A nanobody that grips this site has to satisfy two chemistries at once. One is a greasy patch of strand residues (V178, P179, F201, Y203), and the other is a rim of loops (Q169 to A175, N183 to G185) rich in polar side chains and exposed backbone. The target is the histone H3 lysine-79 methyltransferase of Chloropicon roscoffensis, possibly one domain of it. All structures and all gains, losses and neutral results described here are computed, not measured.

Target sequence: MERAFSDLDRDAGLEIAERSHQARQRVQGSSYFYGELDLKAQLEVLARAGARKGGVFVDLGSGLGKMVLAAALPGVFSECRGVEILPELHESAVKARGALLADLAGRGLPPPSEVSLRCGDMLREESVADADVVFVFATCFPPEVMSSLETKLSEEMRRGARLVLVSKQLAGCCADFVPFGDNNGYLSVGQTHSKWNLDCFFYVRA

The starting nanobody is the first reference, numbered sequentially along the chain.

Starting nanobody sequence: QVQLVETGGGLVQPGGSLRLSCTASGFTFSNPLATWYRQAPGKQRELVAVISLKNGKTNYTDSVRGRFTISRDNTKNMVYLQMNSLKPEDTAVYYCNVHGVDSWGQGTQVTVSS

The two are predicted to dock like this:
Amino acid sequence: MERAFSDLDRDAGLEIAERSHQARQRVQGSSYFYGELDLKAQLEVLARAGARKGGVFVDLGSGLGKMVLAAALPGVFSECRGVEILPELHESAVKARGALLADLAGRGLPPPSEVSLRCGDMLREESVADADVVFVFATCFPPEVMSSLETKLSEEMRRGARLVLVSKQLAGCCADFVPFGDNNGYLSVGQTHSKWNLDCFFYVRA
Amino acid sequence: QVQLVETGGGLVQPGGSLRLSCTASGFTFSNPLATWYRQAPGKQRELVAVISLKNGKTNYTDSVRGRFTISRDNTKNMVYLQMNSLKPEDTAVYYCNVHGVDSWGQGTQVTVSS
């Protein structure tokens, strides 16, 4: 455990949040970004995860692409990737990406980070070895999926990379992942259409 | 509600040893990681050691590796930090925590001074 846990990315995280806020004020509608996490929650997750400028963001089980597009909007990452096994969700994410790109271009706004979306099995068909931030909305994942995911992340993620898990904690790979950032790597965040908060767990690959 | 109580701190000479204890009550039953942090005056709180409450695997910050040992007793709901070969730079308030807990105990002061 070598890095000072908050020193790399506080400024980058604040810049991400500021740029995202400004860009969203300029686009028509917000349907590209709002999913299970509300706007404040998305910004807080991005700020807390932090990342090196020019790093790679990966969303495993990306669904409708809401978080991938939110991460891409500020243009800080070199690439934001999403992997989703359900074709309908993947296809909807592709349409949302196209709509966002067209909206930004039509307004003369800066392009977002490159967004790469794939339809596939996140456990078998997507490497995270190059990722600086891996995000997983794990609320509905059963224990066997979580176990396979933990093994994959331990084997593939490089030292210093950040992991964000929503609703679930890693169960058994403590030697490879340690809590990261403020409040022992824990944050309670809001949802778009629920009064109940979600738990976010932040780790760094040791 | 989770309560965290750290004990076992004190004044010790360089090269000495201390054993810290952490009692946690009111756990939600799925918390998998326990941690020790320390905070020296004027510095940020830093992670010292981690243990999996499920399988006992551990990790340490480089400055304490080989000198400190984190351990657990799940039947007593206790986490320990054995600190050997203590140095003046280990002087700090030590805190335990459990991942997913949104509160902190008062900590226990460790002072290493000749």

In its modelled complex, L33 and T35 of CDR1 pack on target P179, while L47 and V50 cover V178. N55 and N59 of CDR2 hydrogen-bond to loop backbone. In CDR3, H99 reaches P179, G185, F201 and Y203, and D102 sits by N183 and Y186.

## Variant 1: D102K

Problem: Position 102, in CDR3, carries a negative charge. Can a positive one take its place?

Solution: D102K is predicted to be strongly deleterious, so the reference stays as it is. D102 hydrogen-bonds to target N183 and packs on Y186. With K102, the model gives no dependable placement, so no new contacts can be read. The charge reversal is a likely reason.

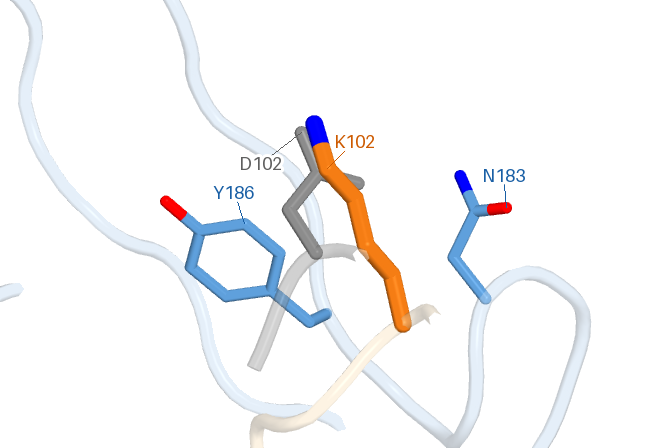
Close-up of D102K near target N183 and Y186, with the old side chain in gray, the new one in orange and the target's residues in blue. Only one of the repeated predictions is pictured each time, with dashes for its possible hydrogen bonds; some don't hold up in repeat predictions, and the text doesn't count them.

## Variant 2: I51W + H99Y

Problem: Two larger aromatic side chains are introduced, one in CDR2 and one in CDR3. Does this site have room for them?

Solution: Together, I51W and H99Y are predicted to be strongly deleterious, and neither is kept. I51 only grazes C174, but H99 packs on P179, G185, F201 and Y203 and hydrogen-bonds to the backbone of N184 and G185. The variant has no reliable modelled interface. Added bulk may be the cause, though the pair cannot show which mutation matters more.

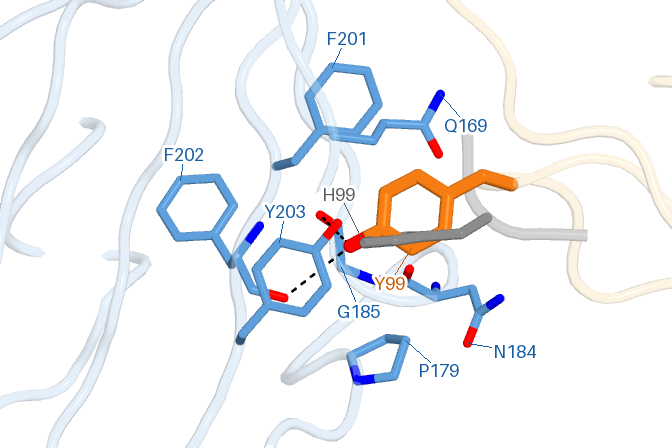
Close-up of H99Y with target Q169, P179, N184, G185, F201, F202 and Y203.

## Variant 3: N31T + P32D

Problem: The tip of CDR1 faces the target's Q169 loop. What happens when N31 becomes a smaller polar residue and P32 an acidic one?

Solution: The prediction for N31T + P32D is strongly deleterious, and the reference is unchanged. Both original residues make only slight contact with Q169, so little direct contact was at stake. The variant's own pose is too uncertain to interpret. The new negative charge is a possible culprit, but the mutations were not separated.

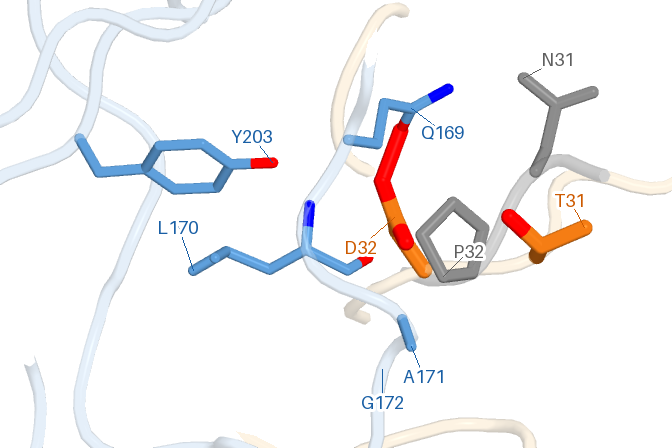
Close-up of N31T and P32D with target Q169, L170, A171, G172 and Y203.

## Variant 4: K57R + D102E

Problem: Here both changes keep the charge, K to R in CDR2 and D to E in CDR3. Does the exact shape of a charged side chain matter?

Solution: K57R + D102E is predicted to be beneficial, and both mutations enter the reference. E102 keeps the packing on Y186 but gives up D102's hydrogen bond to N183. R57 lightly touches C174, where K57 also brushed G172 and A175. Nearby, N59 gains a hydrogen bond to the backbone of C174. Preserved charge probably helps both changes fit, but the benefit belongs to the pair.

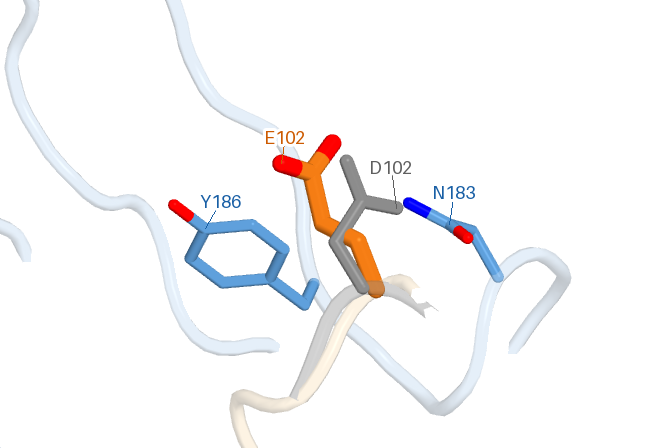
Close-up of D102E with target N183 and Y186.

## Variant 5: V98I + H99Q

Problem: Position 99 lies between greasy strands and polar loops. Could a neutral amide serve better than histidine, alongside a slightly larger aliphatic residue at 98?

Solution: The reference gains V98I and H99Q, a pair predicted to be beneficial. Q99 still packs on P179, F201 and Y203, now adds N184, and its side chain hydrogen-bonds to Q169, Y203 and the backbone of N184 and G185. I98 loses V98's backbone hydrogen bond to N184, while T35 and N97 each gain a hydrogen bond to that residue. Glutamine's polar amide plausibly suits this mixed surface, though V98I may contribute.

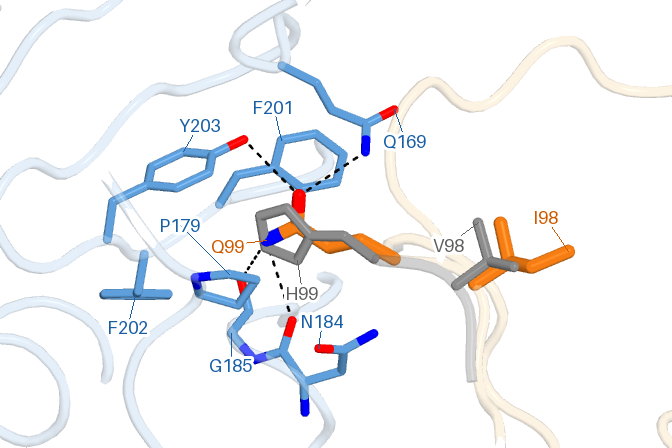
Close-up of V98I and H99Q with target Q169, P179, N184, G185, F201, F202 and Y203.

## Variant 6: R57H + T58Y

Problem: In CDR2, arginine gives way to the smaller histidine and threonine to the larger tyrosine. Can the loop edge absorb both?

Solution: Apparently not: R57H + T58Y is predicted to be strongly deleterious, and R57 and T58 remain. In the reference they make only light contact, R57 with G172 and C174, T58 with C174 and A175. No trustworthy arrangement emerges for the variant. Tyrosine's extra size may be hard to place, but the contacts do not settle the matter.

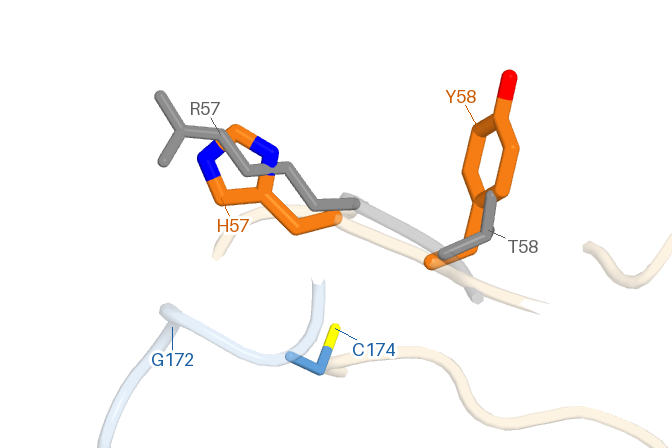
Close-up of R57H and T58Y, laid onto the earlier design's pose, with target G172 and C174.

## Variant 7: N55S + Q99D

Problem: Both mutations shorten a polar side chain, and the one at 99 also adds a negative charge. Is polarity alone enough?

Solution: N55S + Q99D is predicted to be strongly deleterious, and the reference carries on without it. N55 makes only slight contact with G172 here, whereas Q99 combines broad packing with hydrogen bonds to Q169, Y203 and the backbone of N184 and G185. D99 has no dependable modelled contacts to replace them. Its shorter, charged side chain is a reasonable suspect, with N55S a possible contributor.

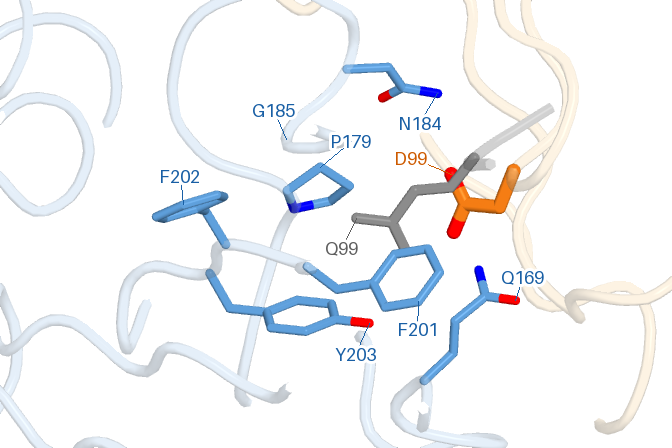
Close-up of Q99D, laid onto the earlier design's pose, with target Q169, P179, N184, G185, F201, F202 and Y203.

## Variant 8: L33Y + E102V

Problem: CDR1 trades a greasy leucine for a larger, partly polar tyrosine, while CDR3 trades an acid for a greasy valine. Will the interface accept the exchange?

Solution: Again the outcome is predicted to be strongly deleterious, and neither L33Y nor E102V is carried forward. L33 packs on P179 and E102 on Y186. The variant's interface cannot be modelled with certainty. Losing the acid at 102 may hurt, but L33Y changes at the same time and could be responsible.

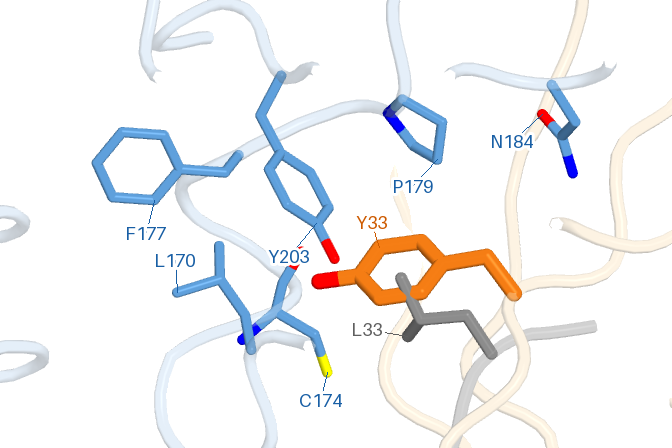
Close-up of L33Y with target L170, C174, F177, P179, N184 and Y203.

## Variant 9: P32D + I98K

Problem: This variant places opposite charges in two loops, an acid in CDR1 and a base in CDR3. Can either find a partner?

Solution: P32D + I98K is predicted to be strongly deleterious, leaving P32 and I98 in place. P32 touches Q169 slightly and I98 touches N184 slightly. No partner can be identified for either new charge, because the complex is not modelled reliably. Putting charges where uncharged side chains sat is a plausible cause, and the two effects remain entangled.

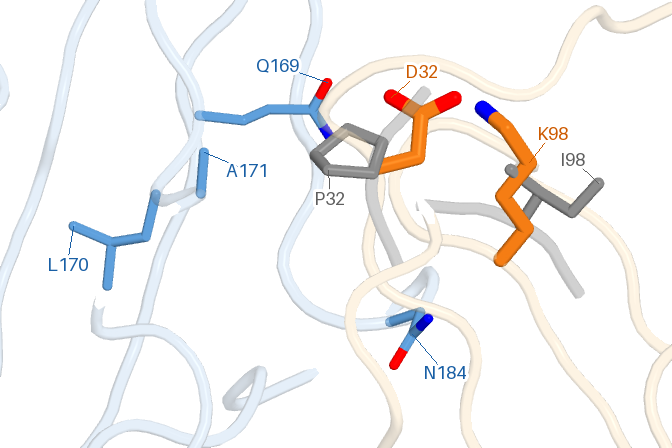
Close-up of P32D and I98K with target Q169, L170, A171 and N184.

## Variant 10: N97T

Problem: At position 97 in CDR3, an amide is replaced by a shorter side chain ending in a hydroxyl and a methyl. Is the amide needed?

Solution: The single mutation N97T is predicted to be strongly deleterious, so N97 stays. T97 still packs on N184 but loses the hydrogen bond to it. Further away, T35 loses its packing on N184, L47 its packing on V178, and N59 its hydrogen bond to the backbone of C174. Threonine's lack of an amide probably explains the missing bond.

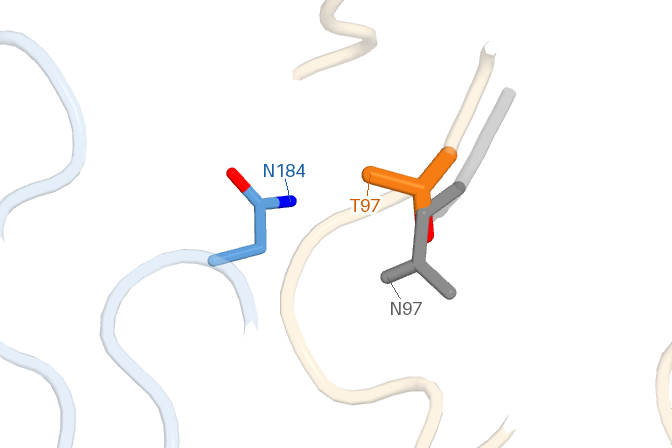
Close-up of N97T with target N184.

## Variant 11: T35Y + V50I

Problem: Two side chains grow, one in CDR1 and one in CDR2. Is there space to fill?

Solution: T35Y + V50I is predicted to be strongly deleterious and is dropped. T35 hydrogen-bonds to N184 and packs on it, and V50 packs on C174. Neither replacement has a dependable modelled position. Tyrosine's much greater size is the likelier difficulty, since V50I is a modest change, but this pair cannot prove it.

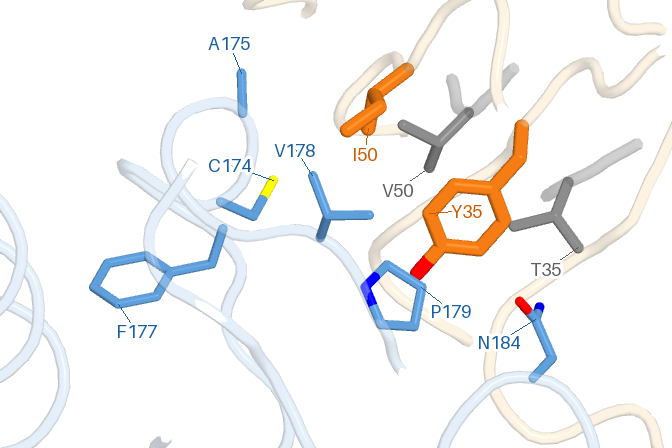
Close-up of T35Y and V50I with target C174, A175, F177, V178, P179 and N184.

## Variant 12: G100D

Problem: G100 in CDR3 has no side chain. What if it gains a charged one?

Solution: On its own, G100D is predicted to be strongly deleterious, and the glycine is retained. G100 makes only light contact with Y186 and F201. The model yields no reliable interface for D100. An added side chain may simply not be tolerated here, and the charge could make matters worse.

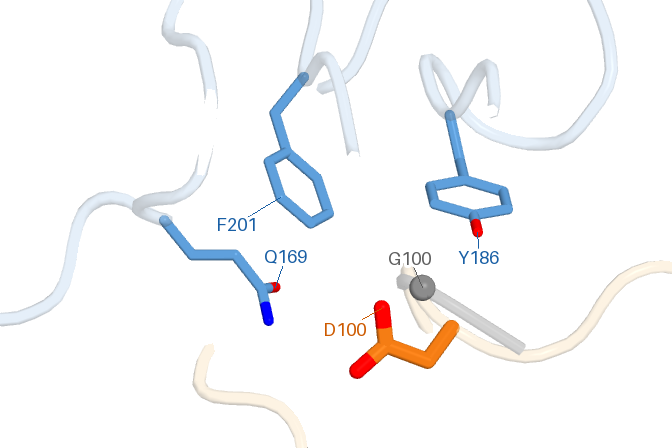
Close-up of G100D with target Q169, Y186 and F201.

## Variant 13: P32F + Q99P

Problem: CDR1 gains an aromatic ring while CDR3 swaps a polar amide for proline. Can greasy contact compensate for lost polarity?

Solution: P32F + Q99P is predicted to be strongly deleterious, and the reference holds. P32 has little contact to lose, only a light touch on Q169. Q99 has much more, and proline cannot reproduce its side-chain hydrogen bonds to Q169, Y203 and the backbone of N184 and G185. That is a likely factor, but F32 is present too, and the variant's placement is unresolved.

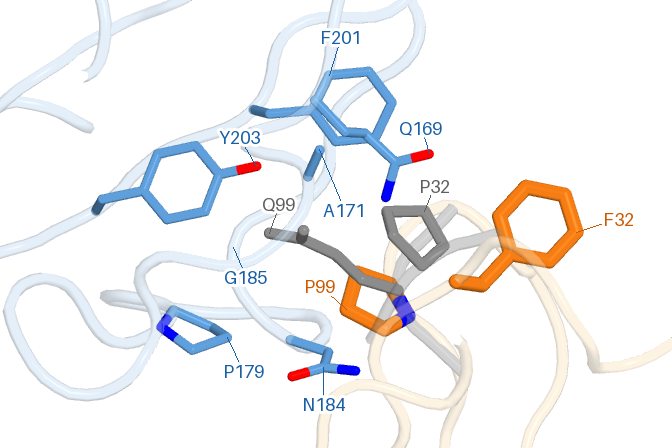
Close-up of P32F and Q99P, laid onto the earlier design's pose, with target Q169, A171, P179, N184, G185, F201 and Y203.

## Variant 14: K54W + I98L

Problem: A large aromatic replaces a lysine in CDR2, and one aliphatic replaces another in CDR3. Does more contact mean a better design?

Solution: Despite new contacts, K54W + I98L is predicted to be strongly deleterious, and it is not adopted. W54 packs on A171, which K54 only grazes, L98 makes a backbone hydrogen bond to N184, and R57 forms a salt bridge with D176. In exchange, V50 loses packing on C174, W104 loses packing on N183, and N59 loses its bond to the backbone of C174. Those losses may outweigh the gains, but the contacts alone do not prove it.

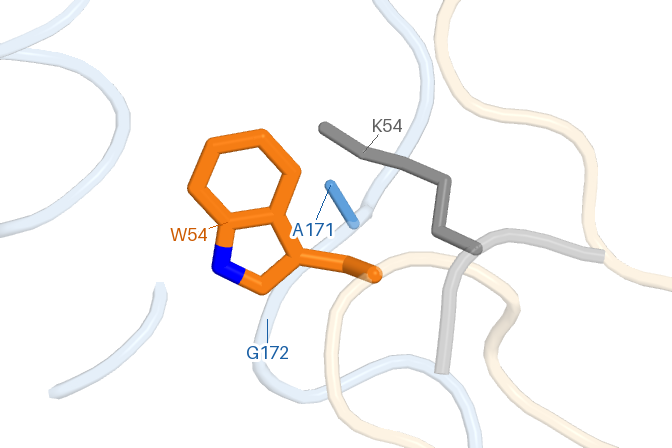
Close-up of K54W with target A171 and G172.

## Variant 15: S52F

Problem: S52 is a small polar residue in CDR2, facing the 170s loop. Would a large aromatic ring improve its grip?

Solution: S52F is predicted to be strongly deleterious, and S52 remains. F52 does pack on L170, A171 and G172, where serine makes only light contact, and F29, N31 and R57 also gain contacts. Yet T35 no longer packs on N184, V50 no longer packs on C174, and N59 loses its bond to the backbone of C174. The ring's bulk may disturb these neighbours.

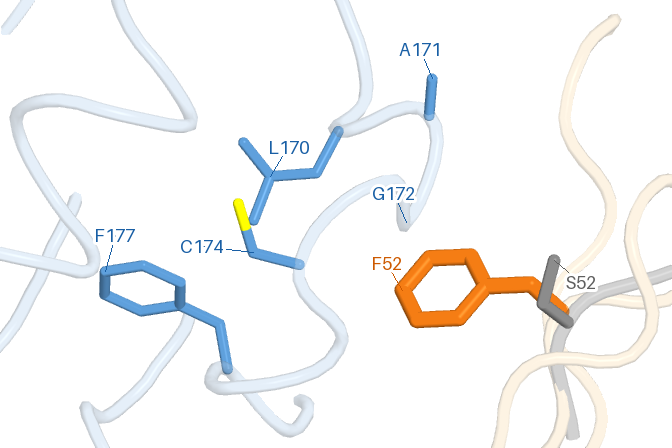
Close-up of S52F with target L170, A171, G172, C174 and F177.

## Variant 16: G100S

Problem: Serine is among the smallest side chains and carries no charge. Can position 100 accept that much?

Solution: Even G100S is predicted to be strongly deleterious, so glycine stays. The starting contacts are the same light touches on Y186 and F201, and S100 has no dependable modelled interface. Since serine is uncharged, charge cannot be the whole story at this position, and any added side chain may be a problem.

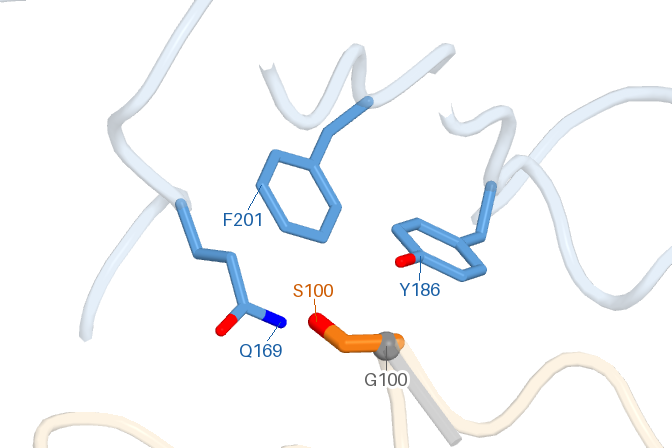
Close-up of G100S, laid onto the earlier design's pose, with target Q169, Y186 and F201.

## Variant 17: P32H

Problem: At the tip of CDR1, proline gives way to histidine, an aromatic residue that is also polar. How does the Q169 loop receive it?

Solution: P32H is predicted to be beneficial and joins the reference. H32 lightly touches Q169 and A171, where P32 reached only Q169, and neighbouring L33 gains packing on A171. Q99 loses both its backbone and side-chain hydrogen bonds to Q169. The contacts therefore pull in both directions and do not fully explain the gain.

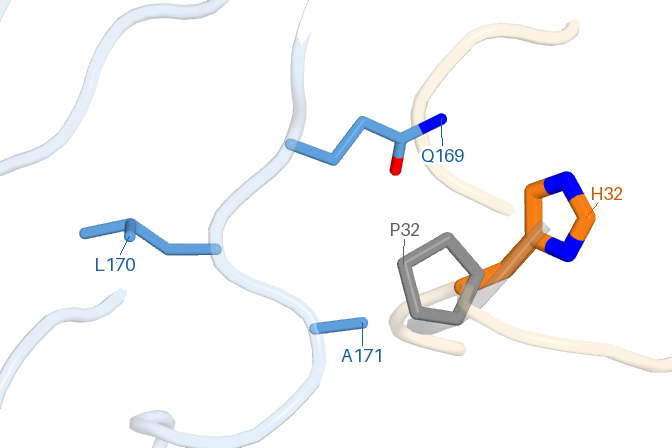
Close-up of P32H with target Q169, L170 and A171.

## The final design

The best design overall carries P32H, K57R, V98I, H99Q and D102E, and is predicted to be far better than the starting nanobody.

Final nanobody sequence: QVQLVETGGGLVQPGGSLRLSCTASGFTFSNHLATWYRQAPGKQRELVAVISLKNGRTNYTDSVRGRFTISRDNTKNMVYLQMNSLKPEDTAVYYCNIQGVESWGQGTQVTVSS

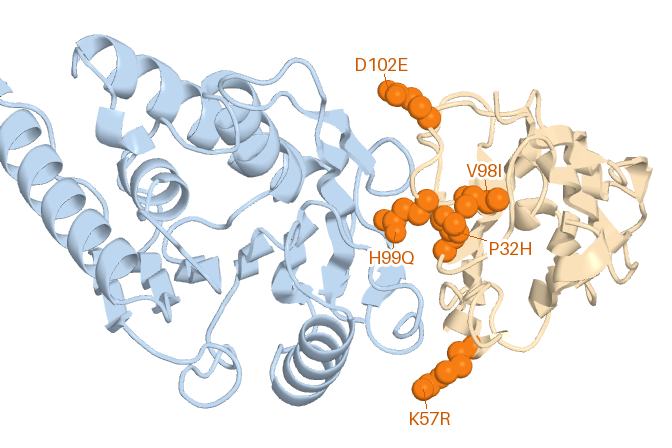
The whole final complex, with the target in pale blue, the binder in pale orange and the side chains that differ from the start as orange spheres.

## What this target wants from a binder

The predictions favor a greasy core bordered by neutral polar side chains. In the final model, L33 packs on A171, C174 and P179, L47 on V178, and V50 on C174. Around them, T35, Y37 and N97 hydrogen-bond to N184, W104 to N183, and S52, N55 and N59 to the backbone of the 171 to 175 loop.

Position 99 needs a side chain that can both pack and hydrogen-bond. Glutamine does so, while tyrosine, aspartate and proline all fare badly, though always alongside another mutation. Position 97 favors asparagine, and the lone N97T change supports this directly. Position 102 favors an acid: lysine fails alone, valine fails in a pair, and glutamate succeeds in one. Position 100 favors glycine, since both single replacements fail.

At position 32, histidine is favored, while the variants with aspartate or phenylalanine do poorly, each with a partner mutation that may share the blame. Arginine at 57 and isoleucine at 98 belong to successful pairs, so their own value is unproven.

The predictions advise against bulk at position 52, and more tentatively at 35, 51, 54 and 58. New contacts alone are a poor guide: S52F and K54W + I98L both gain some, yet lose others and rank far lower.